The target was dihydrofolate reductase from Actinomycetes.

Target sequence: MPTHVRLVWAQGNDVAGKGAAIGRDNTIPWRVPEDLARFKELTLGHPVIMGRKTWDSLPPRFRPLPGRTNIVVTRNPDWSAEGALVARSVDAALALADDDSVSVIGGGEIYRAAMEHATELCVTEIDVDVEEADAFAPGIGPEWTVAEAGEWQTSTTGIRYRFVDHTR

Starting nanobody, numbered sequentially along the chain: QVQLQESGGGLVQPGGSLRLSCAASGSTSGIGVMGWYRQPPGKQREWVATITRDGEAKYADSVKGRFAISRDNAKNTVYLQMNDLKPEDTAVYYCNAYFRLADSWGQGTQVTVSS

Predicted structure:
């Protein structure tokens, strides 16, 4: 069982105020290449846990994500994919992880199911207003402490962002 | 696989116009933001414009008011209308498609603005 469970996501500002936006229409409504680089830095060399929808959203050359054991959570007993380990729950996925450190990479249902196991939240805050967001980050409760808040930076795409790490 | 195919580059006089196209094919269902970057001679690649799936466009300051990005989601194609071209717009123009946790790049198309 991993002792370090890291949830990794990027979030924008939900215009409707429903939460922190992580998606719209099964896509990411911003481009921040620095977030892709951060994601790779955080996850490379350790298992990643994701839902089936997140797996399906990857371009084929990144199914599986290279240099990482890919574990896909689905309740569908008939689902399989080359390059993925399959688990029926987050608990089962954590049991399959053969590493002390593991990253949970989405989507929203998988983040929420993994929250009780999480030791670290690695959040990228993207200063983009998202209209009609339909996927949201899990709530971050008061038991979480901001361990590090990076300075706001300007992406090569003109978008402001920062990295915020939470621990408990 | 996602493949991005640029077209529409070429040689044009200062003040002229060009329209670039980039068609995405293959497994395109996860494409969110599409955009254009350029690499001027001897310089690093720089951002030009991006457009969201719902049509919200953003531009680098150097091209605002002269360039217009648009996209046709049914064709998975992004366009860059370049007006009032200047010699400093000379570059290889690259198309980008942004996925969750990854991106894809085209091979580039040369734009040369020469008097």
């Amino acid at each position: 069982m991993p002792t370090h469970v890291r949830l990794v996501w990027a979030q924008g500002n939900d215009v409707a105020g429903k939460g922190a936006a992580i998606g719209r229409d099964n896509t990411i409504p911003w481009r921040v290449p620095e977030d892709l680089a951060r994601f790779k830095e955080l996850t490379l060399g350790h298992p990643v846990i994701m839902g089936r929808k997140t797996w399906d959203s990857l371009p084929p050359r990144f199914r599986p994500l290279p240099g990482r054991t890919n574990i896909v959570v689905t309740r569908n007993p008939d689902w399989s994919a080359e390059g993925a380990l399959v688990a029926r729950s987050v608990d089962a996925a954590l049991a399959l992880a053969d590493d002390d450190s593991v990253s949970v990479i989405g989507g929203g249902e998988i983040y929420r199911a993994a929250m009780e196991h999480a030791t670290e939240l690695c959040v990228t805050e993207i200063d983009v207003d998202v209209e009609e967001a339909d996927a949201f980050a899990p709530g971050i409760g008061p038991e979480w402490t901001v361990a590090e808040a990076g300075e706001w930076q300007t992406s090569t795409t003109g978008i402001r962002y920062r990295f915020v790490d939470h621990t408990r | 696989q996602v493949q991005l195919q640029e077209s529409g580059g070429g040689l044009v006089q200062p003040g002229g116009s060009l329209r670039l196209s980039c068609a995405a094919s293959g497994s395109t269902s996860g494409i969110g933001v599409m955009g254009w970057y350029r690499q001027p001679p001897g310089k690093q690649r720089e951002w030009v414009a991006t457009i969201t799936r719902d049509g919200e466009a953003k531009y680098a300051d150097s091209v605002k008011g002269r360039f217009a990005i648009s996209r046709d989601n049914a064709k998975n194609t992004v366009y860059l209308q370049m007006n009032d071209l200047k010699p400093e717009d000379t570059a290889v123009y690259y198309c980008n498609a942004y996925f969750r946790l990854a991106d894809s790049w085209g091979q580039g198309t040369q734009v040369t603005v020469s008097s």

All structures and binding outcomes here were computed, not measured.

The first variant carried S27->L in CDR1, which presumably made it inferior to the starting design as a binder. The serine had rested against the target's P60, and with leucine the complex could not be placed reliably. The larger side chain may have lacked room there.

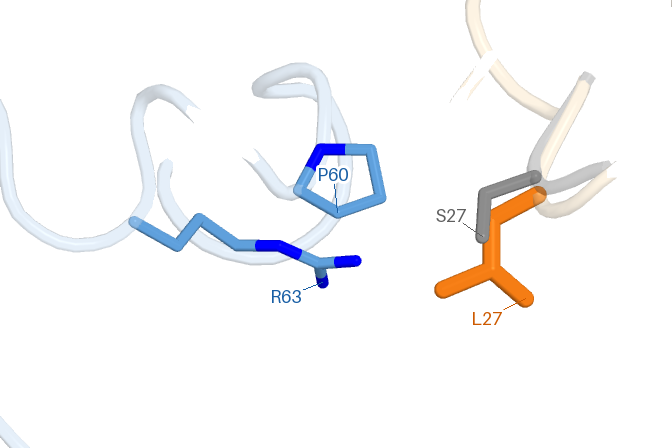
S27->L near the target's P60 and R63, with the old side chain gray, the new one orange and target residues blue. Here and below, any dashes link polar atoms that lie close in one sampled model; the text follows the consensus of the predictions, so the two can differ.

With S104->T in CDR3, the complex was predicted to form about as readily as before. Serine had only grazed the target's R61, whereas threonine lay against it and donated or accepted a hydrogen bond. The added contact brought no clear benefit, and the starting sequence remained the working design.

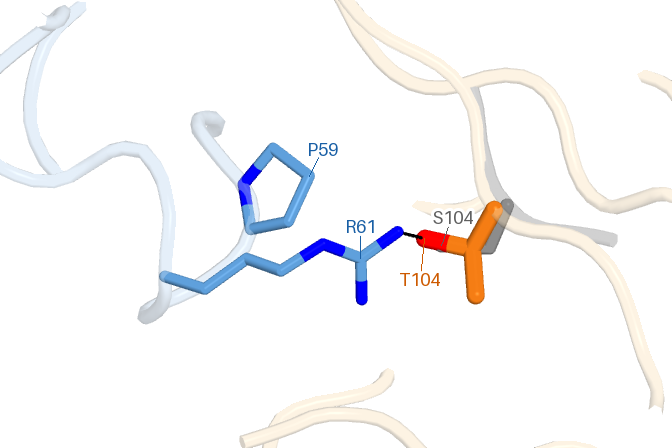
S104->T beside the target's P59 and R61.

Together, R53->H in CDR2 and Y98->V and S104->P in CDR3 weakened the predicted association. R53 had formed a salt bridge with the target's D25 and touched T27. Y98 had covered the target's I28, W30 and R31 and hydrogen-bonded to the backbone of V32, while S104 had scarcely been involved. No dependable complex emerged, and no single swap could be blamed.

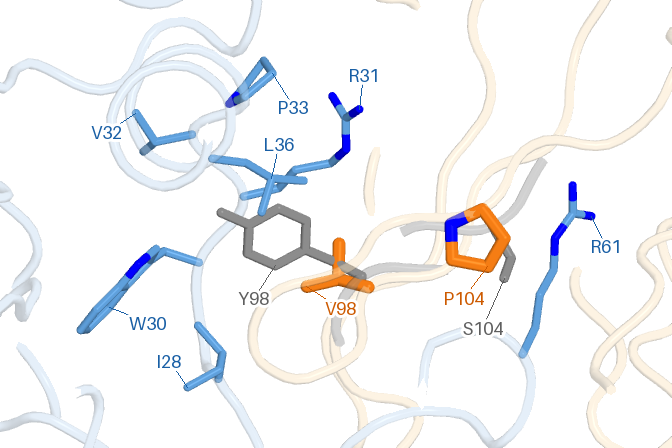
Y98->V and S104->P with target residues including I28, W30, R31 and R61.

The D103->N form, altered in CDR3, performed worse than the working design in the predictions. The aspartate had made a salt bridge with the target's R31, and the variant had no trustworthy binding geometry. Asparagine keeps nearly the same shape without the charge, so the charge was probably what mattered.

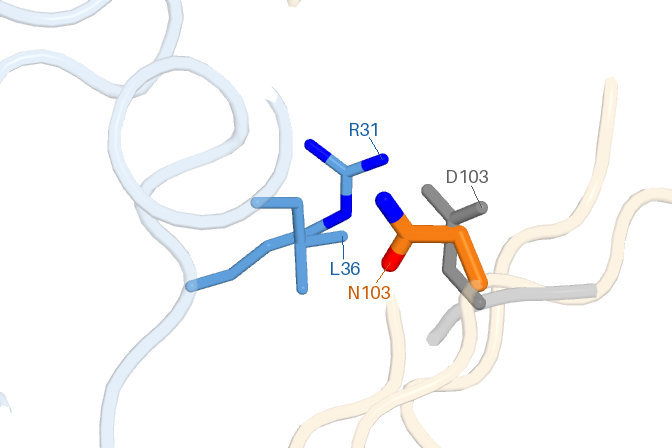
D103->N, laid onto the earlier design's pose, near the target's R31 and L36.

The predicted affinity of the G30->L variant stayed roughly level with the working design. This CDR1 glycine had brushed the target's T27 and S57, and leucine settled against S57. The site apparently had room for a side chain but offered little reward for it, and glycine was kept.

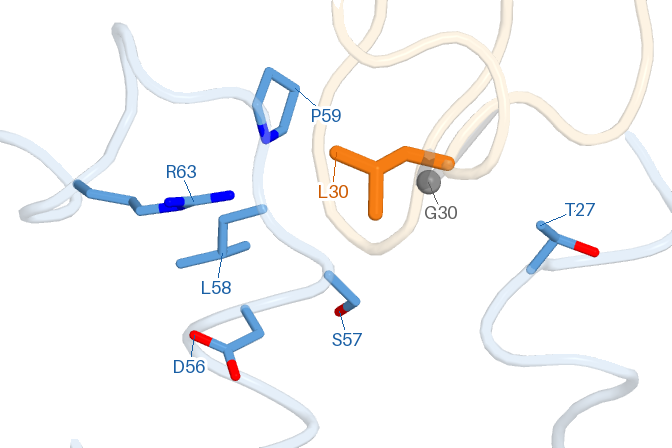
G30->L with target residues including T27, D56 and S57.

T52->K in CDR2 gave a weaker predicted binder. Threonine had made only slight contact with the target's P29, so that contact hardly explained why the modelled complex became uncertain. A long, positive side chain may have been unwelcome near the target's R24.

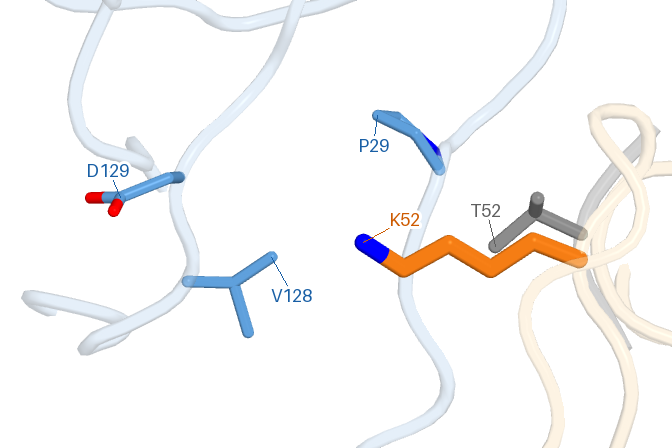
T52->K near the target's P29, V128 and D129.

The combination of T52->D and D54->L in CDR2 with L101->F in CDR3 presumably made the binder far superior, and it became the working design. The salt bridge to the target's R24 passed from binder position 54 to the new D52, while L54 lay against R24 and E132. F101 kept the leucine's contacts with the target's F39, L58 and I105 and also reached L65, as might be expected of a larger ring in a hydrophobic pocket. The credit could not be divided among the swaps.

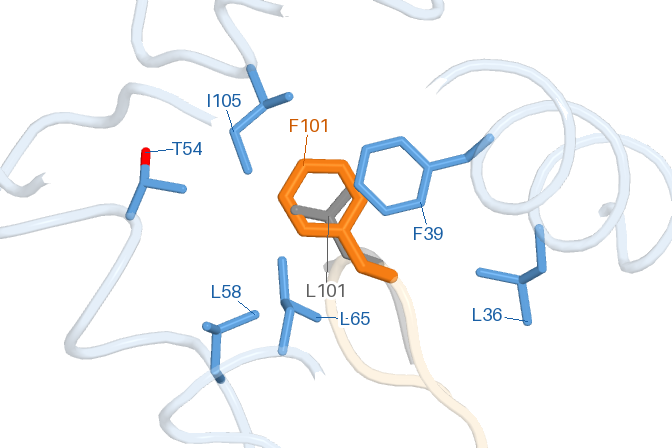
L101->F among target residues including F39, L58, L65 and I105.

After I31->F in CDR1, the complex was expected to form much less readily. Both side chains merely skimmed the target's T27, but contacts changed elsewhere. Although the binder's D103 gained the target's L36, its S27 lost P60, L54 lost E132 and A102 lost P59. The ring may have displaced the loop and shifted the binder's seating.

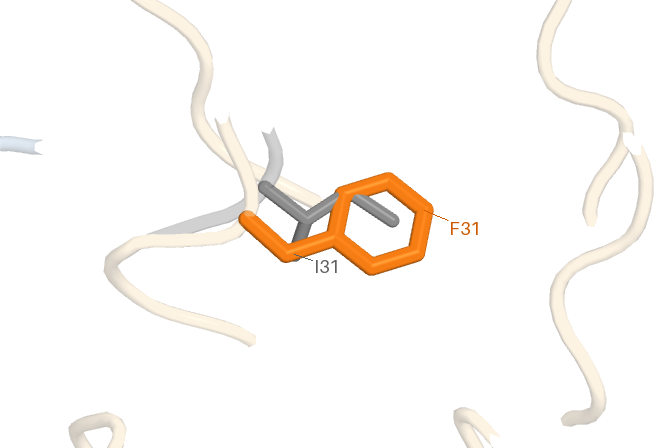
I31->F, with no target residue close enough to be drawn.

Introducing G32->W in CDR1 with N96->Y and A102->F in CDR3 greatly weakened the modelled association. G32 had lain at the margin of the target's T27 and I28, N96 had hydrogen-bonded to R31, and A102 had fitted against P59 and F62. With aromatic rings at all these sites, no credible arrangement was found. Crowding was plausible, though its source was unresolved.

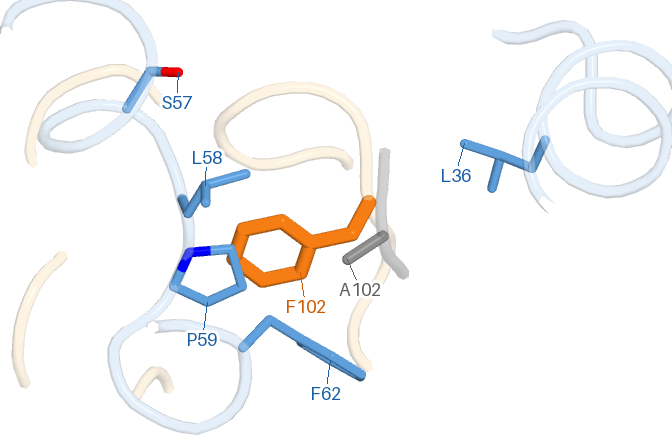
A102->F, laid onto the earlier design's pose, near target residues including P59 and F62.

The D103->V form was predicted to perform far worse than the working design. The aspartate had paired with the target's R31 while its backbone hydrogen-bonded to R61, and valine left the docking uncertain. Like the earlier asparagine result, this pointed to a need for negative charge opposite R31.

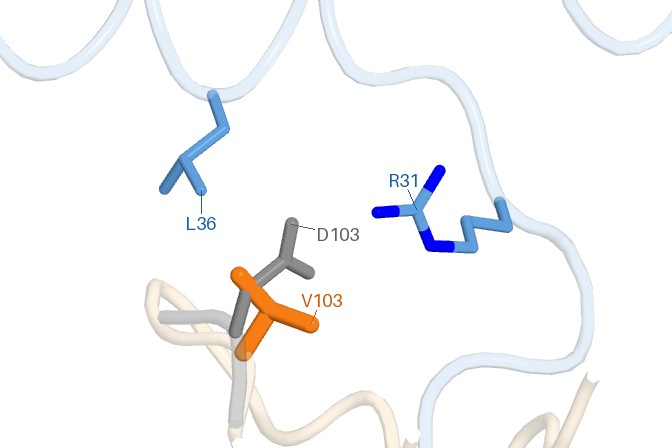
D103->V near the target's R31 and L36.

The L54->I variant's affinity probably stayed level with the working design. Leucine had touched the target's R24 and E132, and its isomer retained only R24. The contact with E132 therefore seemed dispensable, though leucine stayed in place.

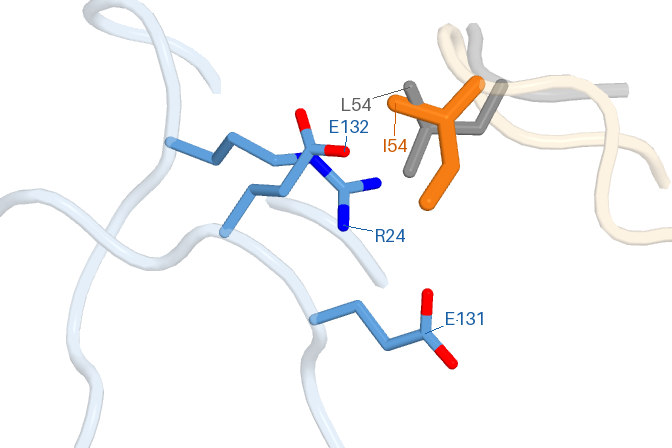
L54->I beside the target's R24, E131 and E132.

R100->I in CDR3 produced a stronger predicted binder and was carried forward. Arginine had leaned on the target's I28 and hydrogen-bonded to S57, whereas isoleucine nestled against I28, S57 and L58. A compact hydrophobic group probably suited these largely nonpolar neighbors better than a charge that is costly to remove from water.

Elsewhere, the binder's framework residues Y37 and W47 gained contact with the target's T157 and G158, respectively. The gain came despite the binder's E56 approaching the like-charged target residue E131, and Y98 losing its hold on the target's L36 and V32 backbone.

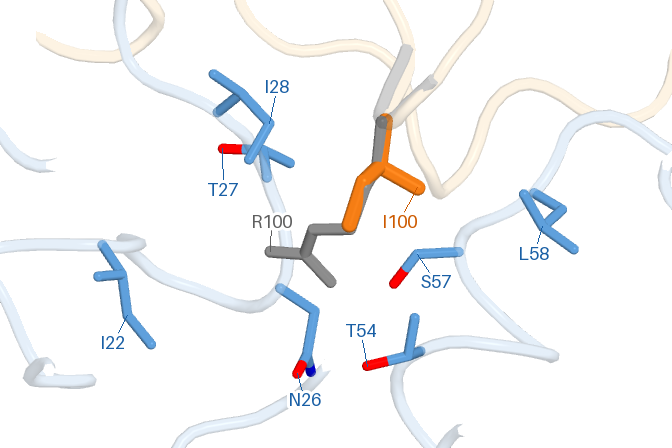
R100->I among target residues including I28, T54, S57 and L58.

S27->A and V33->A in CDR1, joined by L54->N in CDR2, presumably left the binder far inferior to the working design. S27 had met the target's P60, V33 had sat against P29, W30 and R31, and L54 had spanned R24, E131 and E132. The variant could not be positioned with any certainty. Trimming the valine may have left a gap, but that swap was not tested alone.

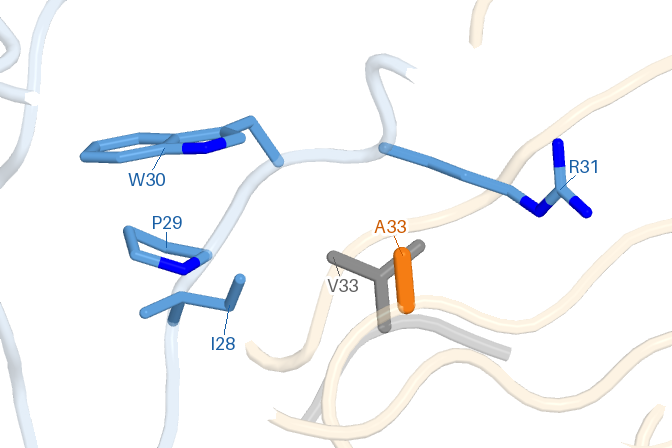
V33->A facing the target's I28, P29, W30 and R31.

With N96->Y alone, the complex was predicted to form less readily. Tyrosine preserved both the hydrogen bond and the close contact with the target's R31. However, the binder's Y37 and W47 lost their contacts with the target's T157 and G158, suggesting that the bulkier residue eased the framework away.

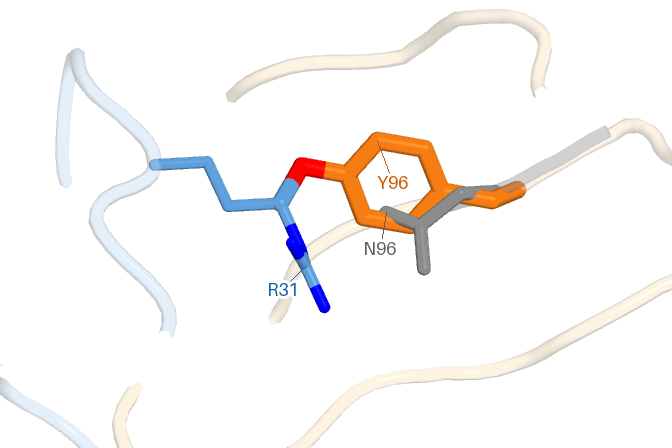
N96->Y beside the target's R31.

Combining L54->G and E56->K in CDR2 with Y98->N in CDR3 did not appreciably alter the predicted association. Glycine gave up the leucine's contacts except for a faint one with the target's R24. Lysine removed the like-charge pairing with the target's E131 and just reached D129. Asparagine left the target's I28, stayed against R31 and hydrogen-bonded to the W30 backbone. Gains and losses may have cancelled, and none of the swaps was retained.

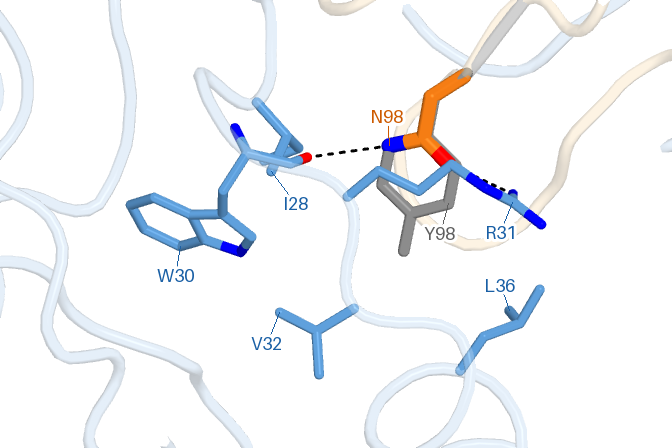
Y98->N with target residues including I28, W30 and R31.

The Y98->S form performed better in the predictions and became the working design. Tyrosine had covered the target's I28, W30 and R31, while serine touched only R31, and the binder's Y37 also stopped lying against that arginine. These losses did not explain the improvement, although a smaller residue may have relieved crowding in CDR3.

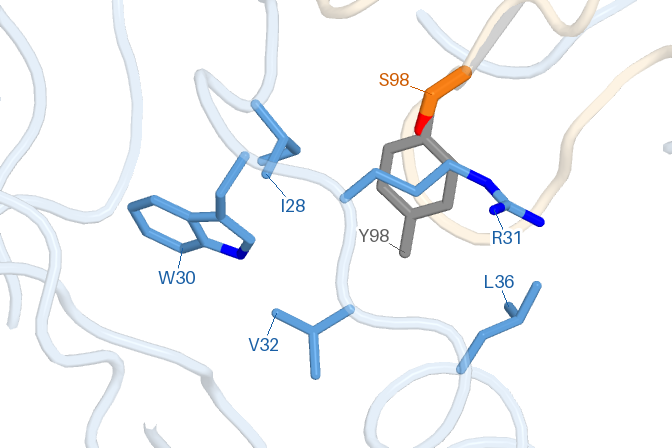
Y98->S with target residues including I28, W30 and R31.

With L54->R in CDR2 and F99->N and D103->Q in CDR3, affinity probably sank far below that of the working design. L54 had contacted the target's R24, E131 and E132, F99 had rested on P59, and D103 had bound R31 and R61. No convincing complex was obtained. Loss of the charge at 103 fitted the earlier results there, but the other swaps could also have contributed.

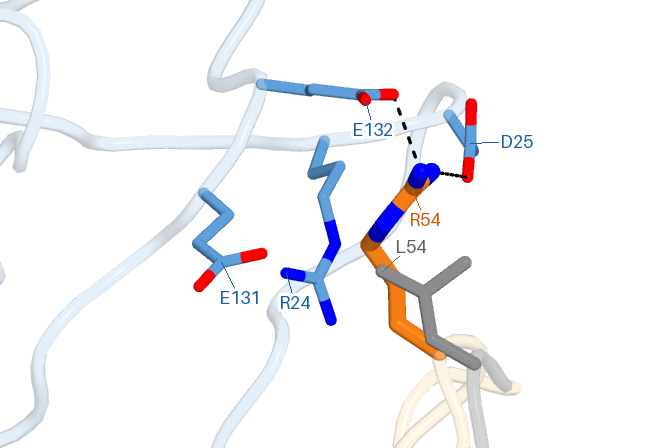
L54->R near the target's R24, D25, E131 and E132.

The best design overall carried T52->D, D54->L, Y98->S, R100->I and L101->F. It was predicted to bind far better than the starting nanobody, with a confidently modelled interface.

Final sequence: QVQLQESGGGLVQPGGSLRLSCAASGSTSGIGVMGWYRQPPGKQREWVATIDRLGEAKYADSVKGRFAISRDNAKNTVYLQMNDLKPEDTAVYYCNASFIFADSWGQGTQVTVSS

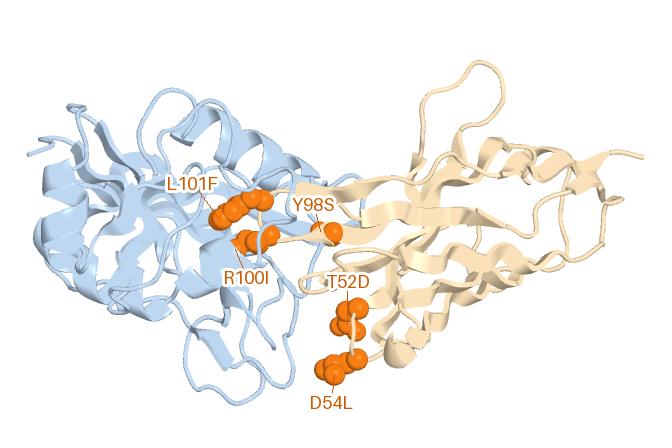
The whole final complex, with the target pale blue, the binder pale orange and side chains that differ from the start as orange spheres.

For this target, the predictions favored a hydrophobic stretch of CDR3 supported by well-placed charges. The binder's I100 met the target's I28, S57 and L58, and its F101 occupied the pocket of F39, L58, L65 and I105. F99 and the small A102 flanked them at the target's P59. An aspartate was favored at 103, opposite the target's R31, which also took hydrogen bonds from the binder's N96 and Y37. In CDR2, D52 and R53 complemented the target's R24 and D25, though their separate worth was not established. The binder's V33 against the target's P29 to R31, and W47 against T156 to G158, rounded out the interface.

The predictions preferred serine to tyrosine at binder position 98 and showed little preference among the single swaps tried at 30, 54 and 104. They disfavored neutral replacements for D103, lysine at 52, and added bulk at 27, 31 and 96.